Side-chain swaps in a nanobody against an Enterococcus iron chaperone

The target, an Enterococcus iron chaperone or possibly one domain of it: MDAYLHAQPLARQEILTKVRQLIRQGAPEAIEKISYGMPTFWQGENVVHFANFKHHLGFYPTPEAISHFANQLTDYKTSKGAVQFPYSQAIPYELIGDITRWKVAQMEKK

The starting nanobody: EVQLVESGGGLVQAGGSLRLSCVASGITFDDALMAWYRQPPGNERDWVATIAGGSTILADSVKGRFTVSRDNAKNTLYLQMNSLEPEDTATYYCWDFEDQIWGQGTLVTVSS

Folding the sequences together gives this model.
């Protein structure tokens, strides 16, 4: 995780560090690792991933989270298990935290 | 039904080039996170490259030698491999993150 963040452009490192912190707060028992070339939070299974791209933050909380939060994601480009948060807009840190907490709650119901 | 089929593997001499293809069916391919992995003989599966939303990430071991791209009209993911070395010998897999499926793999053998 640290090596990934340090390798990113300096202009992006502050945003990515804050995203990491908010996901860690929402998934406090998850471990940090790299999967698919992306920062990953894992708690018995993958919780969420994120990655820096040139013009957007990629956030990958799995398909069930995208479906559950669909009404709050209408302003963003989404796919089955992904959402793009453009850097041209404010990054929705609170929403990232909410999605992460919801994902952990679903996993703990098992 | 989602399926991924890799092709384009074969035997090539060191310094040579190959282009691998991964054809996807039964999915919406646009902007999907896709990846290439490889499994050297007797070793674990290693990440090679990721493509998402028109952007790409390459493993350091292949950066500058490999390029990943996609053709959304053909539902096809490509891996262009140049300056191949014997350590690139592996079975190459494409992977669809959103559906969590692997292809069957295509073998690449690089001879010295």
């Amino acid at each position: 995780m640290d090596a990934y963040l340090h390798a990113q452009p300096l202009a992006r490192q502050e945003i990515l560090t804050k995203v990491r912190q908010l996901i860690r707060q929402g998934a406090p028992e998850a471990i940090e690792k790299i999967s698919y070339g992306m920062p990953t939070f894992w708690q018995g299974e993958n919780v969420v991933h994120f990655a820096n791209f040139k013009h957007h933050l990629g956030f990958y909380p799995t398909p069930e989270a995208i479906s559950h939060f669909a009404n709050q994601l209408t302003d963003y480009k989404t796919s089955k298990g992904a959402v793009q948060f453009p850097y041209s807009q404010a990054i929705p840190y609170e929403l990232i935290g909410d999605i992460t907490r919801w994902k952990v709650a679903q996993m703990e119901k098992k | 039904e989602v399926q991924l089929v890799e092709s384009g593997g074969g035997l090539v001499q060191a310094g040579g080039s190959l282009r691998l293809s991964c054809v996807a069916s039964g999915i919406t391919f646009d902007d999907a996170l896709m990846a290439w992995y490889r499994q050297p003989p007797g070793n674990e599966r290693d990440w090679v490259a990721t493509i998402a939303g028109g952007s790409t990430i390459l493993a350091d071991s292949v950066k500058g030698r490999f390029t990943v791209s996609r053709d959304n009209a053909k539902n096809t993911l490509y891996l262009q491999m140049n300056s191949l070395e014997p350590e690139d010998t592996a079975t190459y897999y494409c992977w669809d993150f959103e559906d969590q499926i692997w292809g069957q793999g295509t073998l690449v053998t690089v001879s010295s």

The target site spans strand residues M38, H49, A51, F53, H56, Y60 and Q84, helix residues P63 and E64, and loop residues Y36, G37, N46 and K77 through A82. Numbering is sequential along each chain, with no antibody scheme. All structures and binding effects here are computed, not measured, and may be mistaken.

Each step swaps binder residues in the current lead, the best design so far. The first lead is the starting nanobody, which has no reliable modelled pose.

1. What is the expected effect of I to V at position 57, in CDR2, where no contacts can yet be assigned? Binding is expected to stay about the same. Valine is one carbon smaller, and the pose remains uncertain. The swap is not kept.

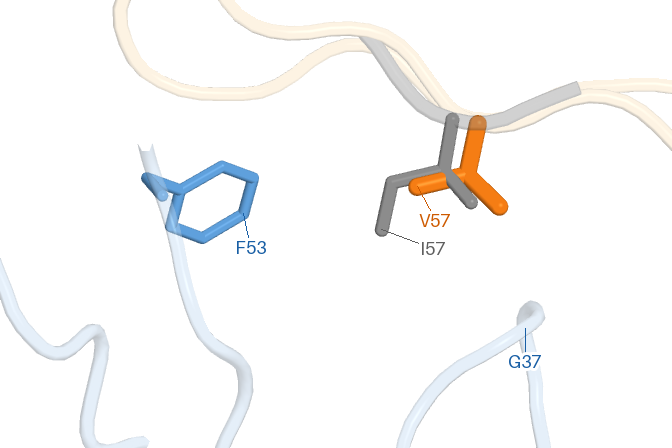
I to V at position 57 near target G37 and F53, with the old side chain gray, the new one orange and target residues blue. In every panel, a dashed line is a polar contact in that particular model; the description keeps to bonds found in a majority of the models.

2. Do A to S at position 52 (CDR2) and W to L at position 95 (CDR3), both without known contacts, help or hurt? Neither, by the prediction. Adding a hydroxyl and removing an aromatic ring leaves the placement unresolved, and the lead stands.

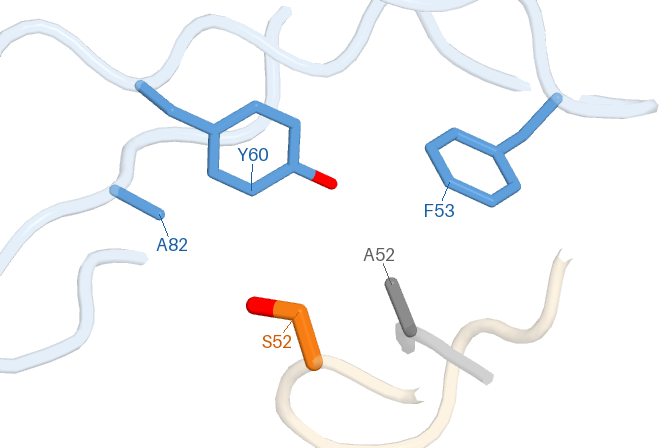
A to S at position 52, with target F53, Y60 and A82.

3. Would the binder bind better or worse after T to R at position 50 (CDR2) and D to Y at position 99 (CDR3), neither with established contacts? Worse, the prediction suggests. With no trustworthy pose before or after, contacts cannot explain it. Both swaps are dropped.

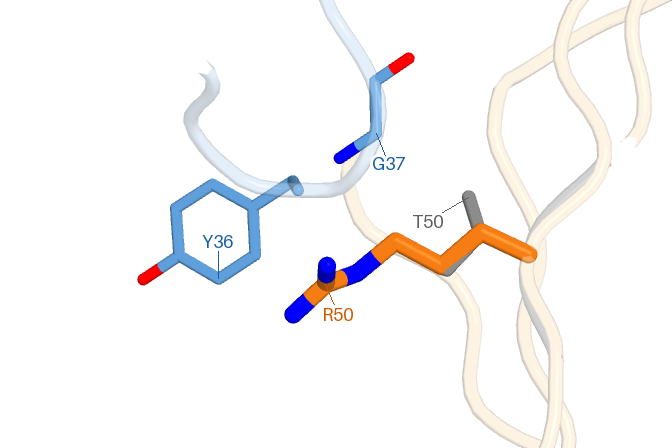
T to R at position 50 near target Y36 and G37, with the old binder overlaid on the new pose.

4. Do D to K at position 30 (CDR1) and E to Y at position 98 (CDR3), again without known contacts, compromise recognition? No, predicted recognition improves, and this becomes the current lead. A pose emerges in which binder Y98 lies against target T62, P63, K80 and G81 and hydrogen-bonds to the G81 backbone. Binder K30 makes no lasting contact. The tyrosine's ring and hydroxyl plausibly suit this surface, though neither swap is tested alone.

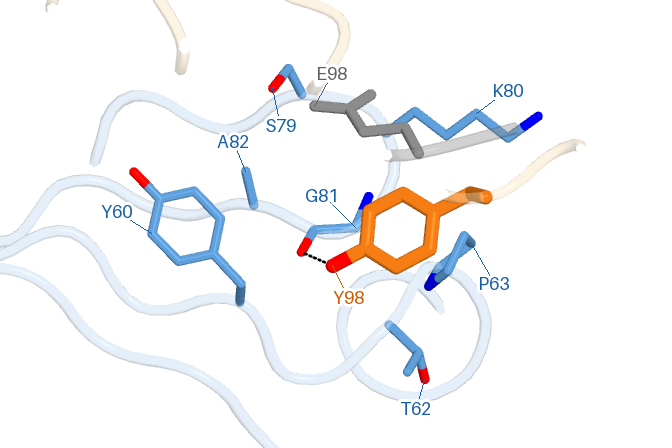
E to Y at position 98, with target T62, P63, K80 and G81.

5. Binder T50 hydrogen-bonds to the backbone of target Y36, and binder S55, in CDR2, rests on target F53. What should T to M at position 50 and S to H at position 55 do? They are expected to diminish binding greatly, and are discarded. The pose becomes unreliable. Methionine lacks threonine's hydroxyl and histidine may crowd its neighbours, so either could be responsible.

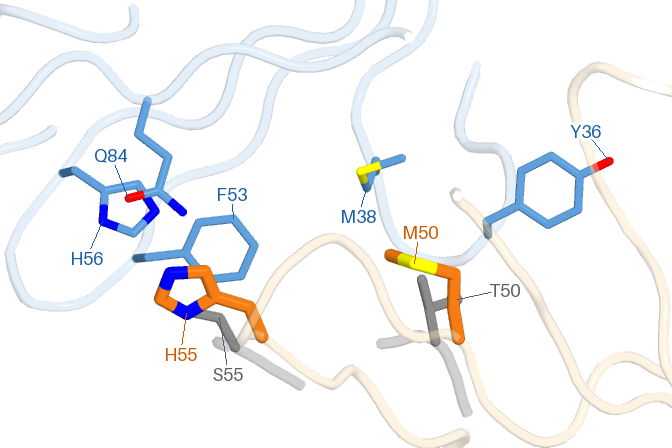
S to H at position 55 and T to M at position 50, with target Y36, M38, F53 and H56.

6. Does S to L at position 55, on its own, help or hurt where serine meets target F53? It hurts predicted binding badly, and the lead stays. No dependable pose remains. Leucine might seem a natural partner for an aromatic ring, but this spot probably needs something small or polar.

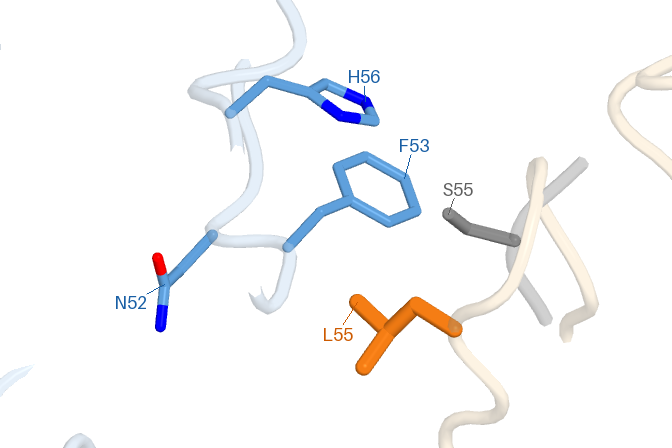
S to L at position 55, with target F53 and H56.

7. Binder G53, in CDR2, grazes target Q84, while binder I57 sits against target G37, M38 and F53. Is binding better or worse after G to D at position 53 and I to F at position 57? Worse, as modelled, so neither is kept. The placement turns uncertain. Aspartate may restrict a flexible turn, or phenylalanine may fit less well than isoleucine.

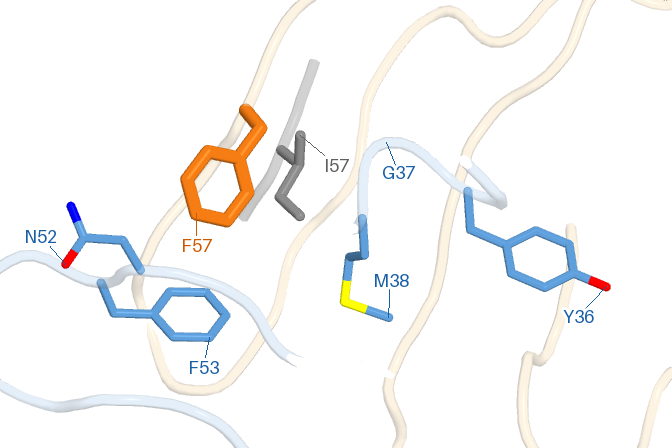
I to F at position 57, with target G37, M38 and F53.

8. Does S to I at position 55, the serine touching target F53, compromise recognition? Yes, predicted recognition is severely compromised, and the swap is rejected. As with leucine, the pose dissolves, strengthening the inference that a larger hydrophobic group does not belong here.

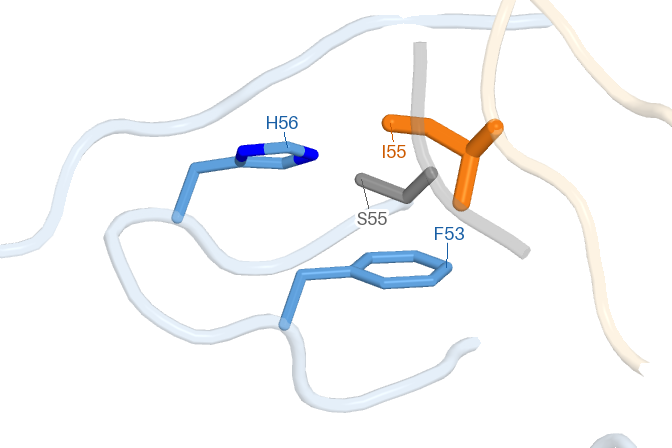
S to I at position 55, with target F53 and H56.

9. Binder T50 bonds to the target Y36 backbone, and binder Y98 contacts target T62, P63, K80 and G81. What is expected of T to D at position 50 with Y to W at position 98? Much weaker predicted binding, so the lead is unchanged. No clear pose survives. Aspartate cannot donate a hydrogen bond as threonine can, and tryptophan is larger and lacks tyrosine's hydroxyl. Their effects cannot be separated.

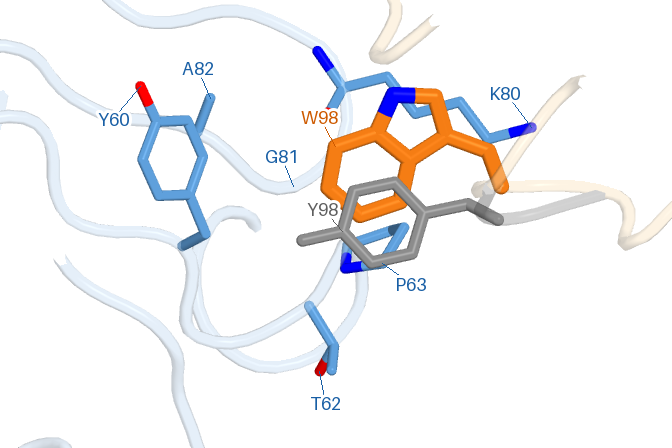
Y to W at position 98, overlaid on the earlier pose near target P63, K80 and G81.

10. Does G to E at position 54, a CDR2 residue with no stable target contact, help or hurt? It helps in the prediction and joins the current lead. The glutamate has no stable contact either, so contacts do not explain the gain. A shift in loop shape or overall charge is possible.

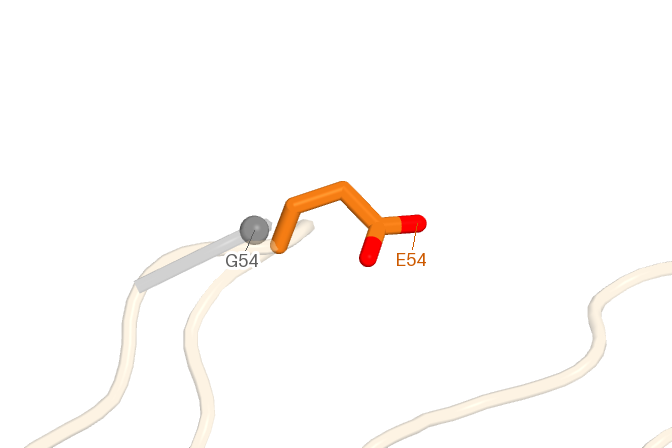
G to E at position 54, with no target residue close enough to draw.

11. Binder D31, in CDR1, makes a backbone hydrogen bond with target S79, and binder I57 touches target G37, M38 and F53. Would the nanobody bind more or less tightly after D to H at position 31 and I to Y at position 57? Far less tightly, by the computation, and both are dropped. The binder has no settled placement. Either new ring could be too bulky.

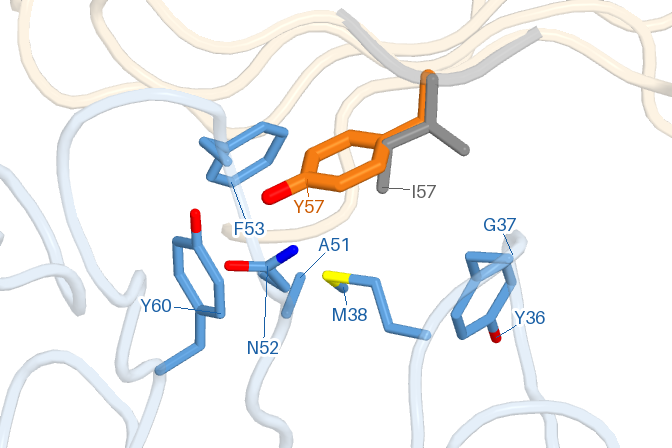
I to Y at position 57, overlaid on the earlier pose near target G37, M38 and F53.

12. Does D to P at position 31, where the backbone bonds with target S79, compromise recognition? Yes, predicted recognition suffers, and the lead stands. Proline only brushes S79. Binder A32 gains contact with target K80 and binder E54 a salt bridge with target K77, but these do not compensate. Proline's rigid backbone may prevent the two loops from fitting closely.

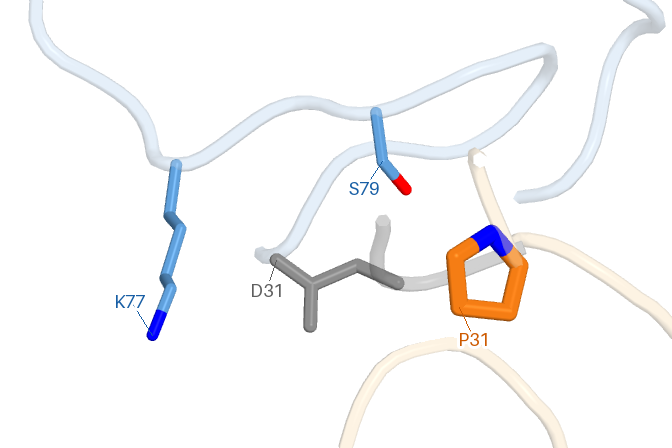
D to P at position 31, with target K77 and S79.

13. Binder S55 rests on target F53, which binder T56 only skims. What is the expected effect of S to L at position 55 with T to M at position 56? A large loss of predicted binding, with no reliable pose, so neither is retained. The leucine does as much alone in step 6, and methionine does not rescue it.

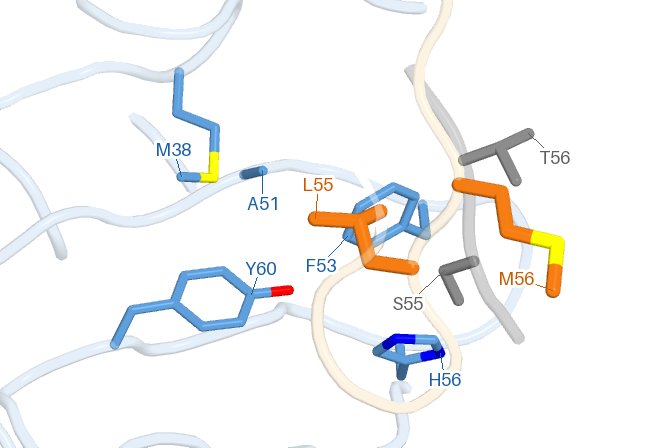
S to L at position 55 and T to M at position 56, overlaid on the earlier pose near target F53 and H56.

14. Binder A52 lies against target Y60, and binder Y98 against target T62, P63, K80 and G81. Do A to F at position 52 and Y to I at position 98 help or hurt? They hurt predicted binding greatly and are set aside. The pose is no longer credible. Phenylalanine may overfill alanine's space, while isoleucine offers neither a ring nor a side-chain hydrogen bond to G81.

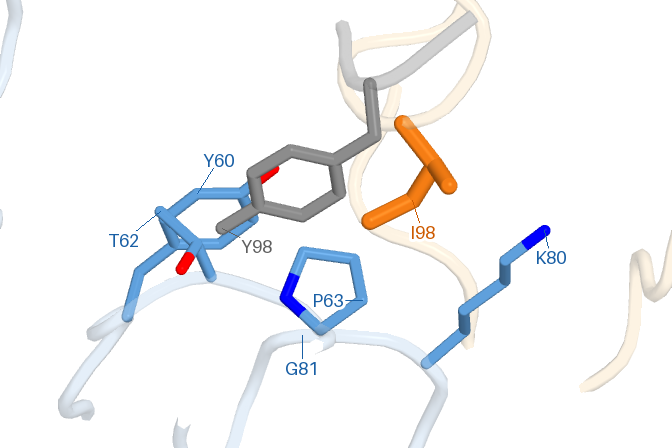
Y to I at position 98, with target T62, P63, K80 and G81.

15. Binder L33, in CDR1, nestles against target M38 and Y60. Is binding better or worse after L to F at position 33? Worse, in the model, so leucine stays. Phenylalanine keeps both partners and adds target Y36, while binder D31 gains packing on target S79 and binder F97 on target H49. However, binder I57 loses target G37 and binder Y98 loses target T62. The ring probably shifts the binder at a cost to the overall fit.

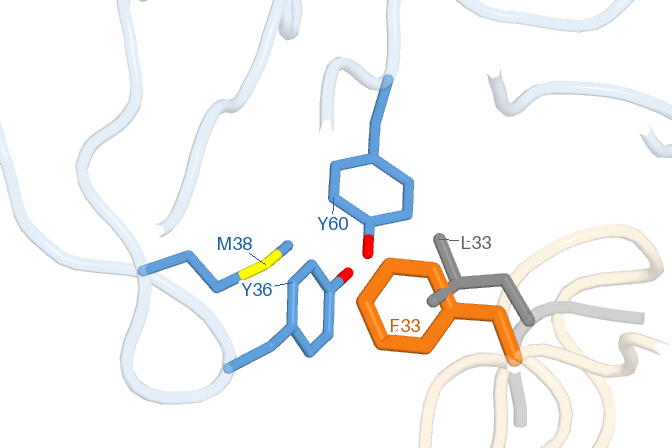
L to F at position 33, with target Y36, M38 and Y60.

16. Binder D31 has its backbone bond with target S79, and binder Y98 its contacts around target P63 and G81. Do D to E at position 31 and Y to K at position 98 compromise recognition? Yes, heavily in the prediction, and both are discarded. The pose is again doubtful. Lysine may be repelled by target K80, though the longer acid at position 31 could also contribute.

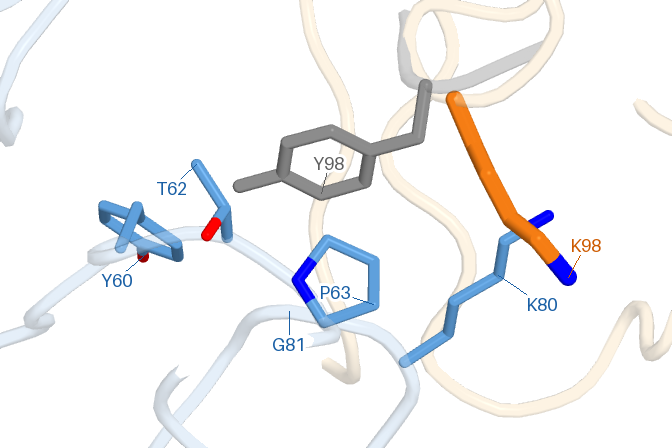
Y to K at position 98, overlaid on the earlier pose near target P63, K80 and G81.

17. Binder A32, in CDR1, has no persistent contact, and binder F97, in CDR3, leans on target Y36. What should A to D at position 32 and F to E at position 97 do? They are expected to enhance binding, and both enter the current lead. Binder D32 packs against target K80 and forms a salt bridge with it, which binder D99 gives up. Binder E97 keeps the Y36 packing and hydrogen-bonds to target Y36 and N46. Binder L33 and A35 also reach Y36, although L33 loses target Y60 and binder Y98 loses target T62. Both acids find polar partners, so either may drive the gain.

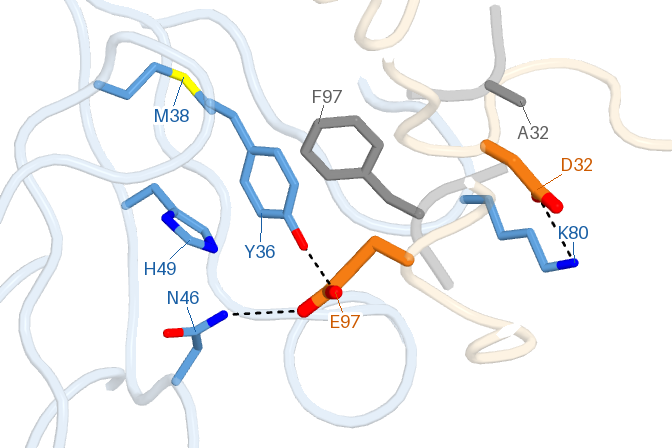
F to E at position 97 and A to D at position 32, with target Y36, N46 and K80.

18. Binder D31 now packs against target S79, and binder E54 has a salt bridge with target K77. Do D to G at position 31 and E to Y at position 54 help or hurt? They help predicted binding, and the current lead takes both. Binder Y54 lies on target K77 and S79, while binder G31 just brushes target K80. Binder D32 trades its salt bridge for hydrogen bonds to target S79 and the G81 backbone, and binder A35 loses its contact and E97 its hydrogen bond with target Y36. Glycine may let CDR1 settle closer while tyrosine covers the lysine's hydrocarbon stem, but neither is isolated.

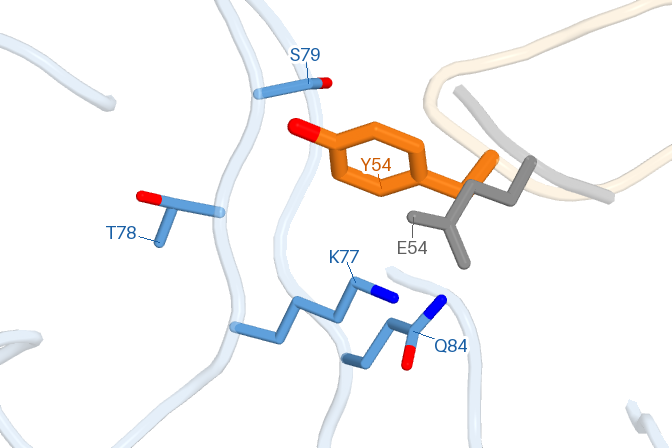
E to Y at position 54, with target K77 and S79.

19. Binder I57 sits against target M38 and F53. Would the nanobody bind better or worse after I to F at position 57 by itself? Worse, the model predicts, and isoleucine stays. Phenylalanine keeps both contacts and adds target A51, but binder D32 loses its hydrogen bond to target G81 and binder S55 loses one to target H56. The ring seems to nudge the binder out of register, consistent with steps 7 and 11.

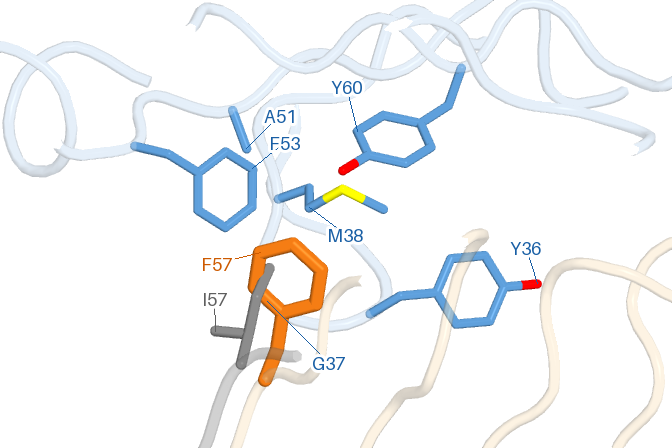
I to F at position 57, with target M38, A51 and F53.

The best design comes from step 18 and has a confidently modelled interface, with predicted binding far better than at the start. It carries K30, G31, D32, Y54, E97 and Y98: EVQLVESGGGLVQAGGSLRLSCVASGITFKGDLMAWYRQPPGNERDWVATIAGYSTILADSVKGRFTVSRDNAKNTLYLQMNSLEPEDTATYYCWDEYDQIWGQGTLVTVSS

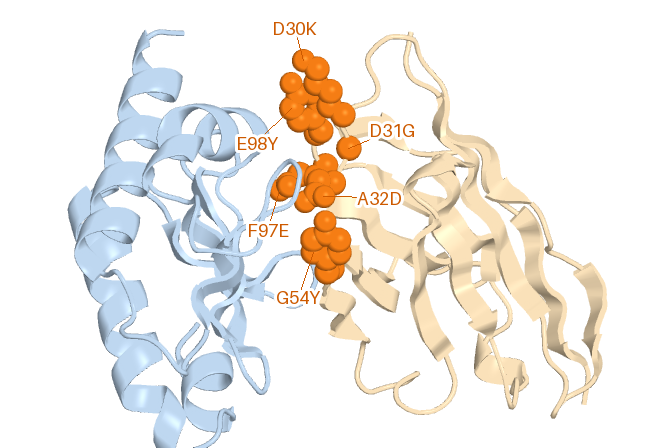
The final complex, with the target pale blue, the binder pale orange and side chains that differ from the start as orange spheres.

The predictions favor a binder that surrounds target Y36, using L33, framework W47, T50, W95 and E97. Binder T50 hydrogen-bonds to its backbone, and W95 also bonds to it. On the target's strands, they favor modest side chains: binder L33 against M38 and H49, binder A52 against Y60, binder I57 against M38 and F53, and binder S55 touching F53 and bonding to H56.

Around this core, they favor acids and tyrosines. Binder D32 bonds to target S79 and G81, with a flexible G31 beside it, and binder E97 bonds to target N46 and H49. Binder Y54 covers target K77 and S79, and binder Y98 ends up against target P63 and E64, hydrogen-bonded to the latter. These all arrive in pairs of swaps, so their individual worth is uncertain.

Single swaps argue against leucine or isoleucine at position 55, phenylalanine at 33 or 57, and proline at 31. Replacing binder T50 or Y98 also fares poorly, though only paired swaps test this. Overall, the predictions favor a close fit with well-placed hydrogen bonds over extra bulk in the core.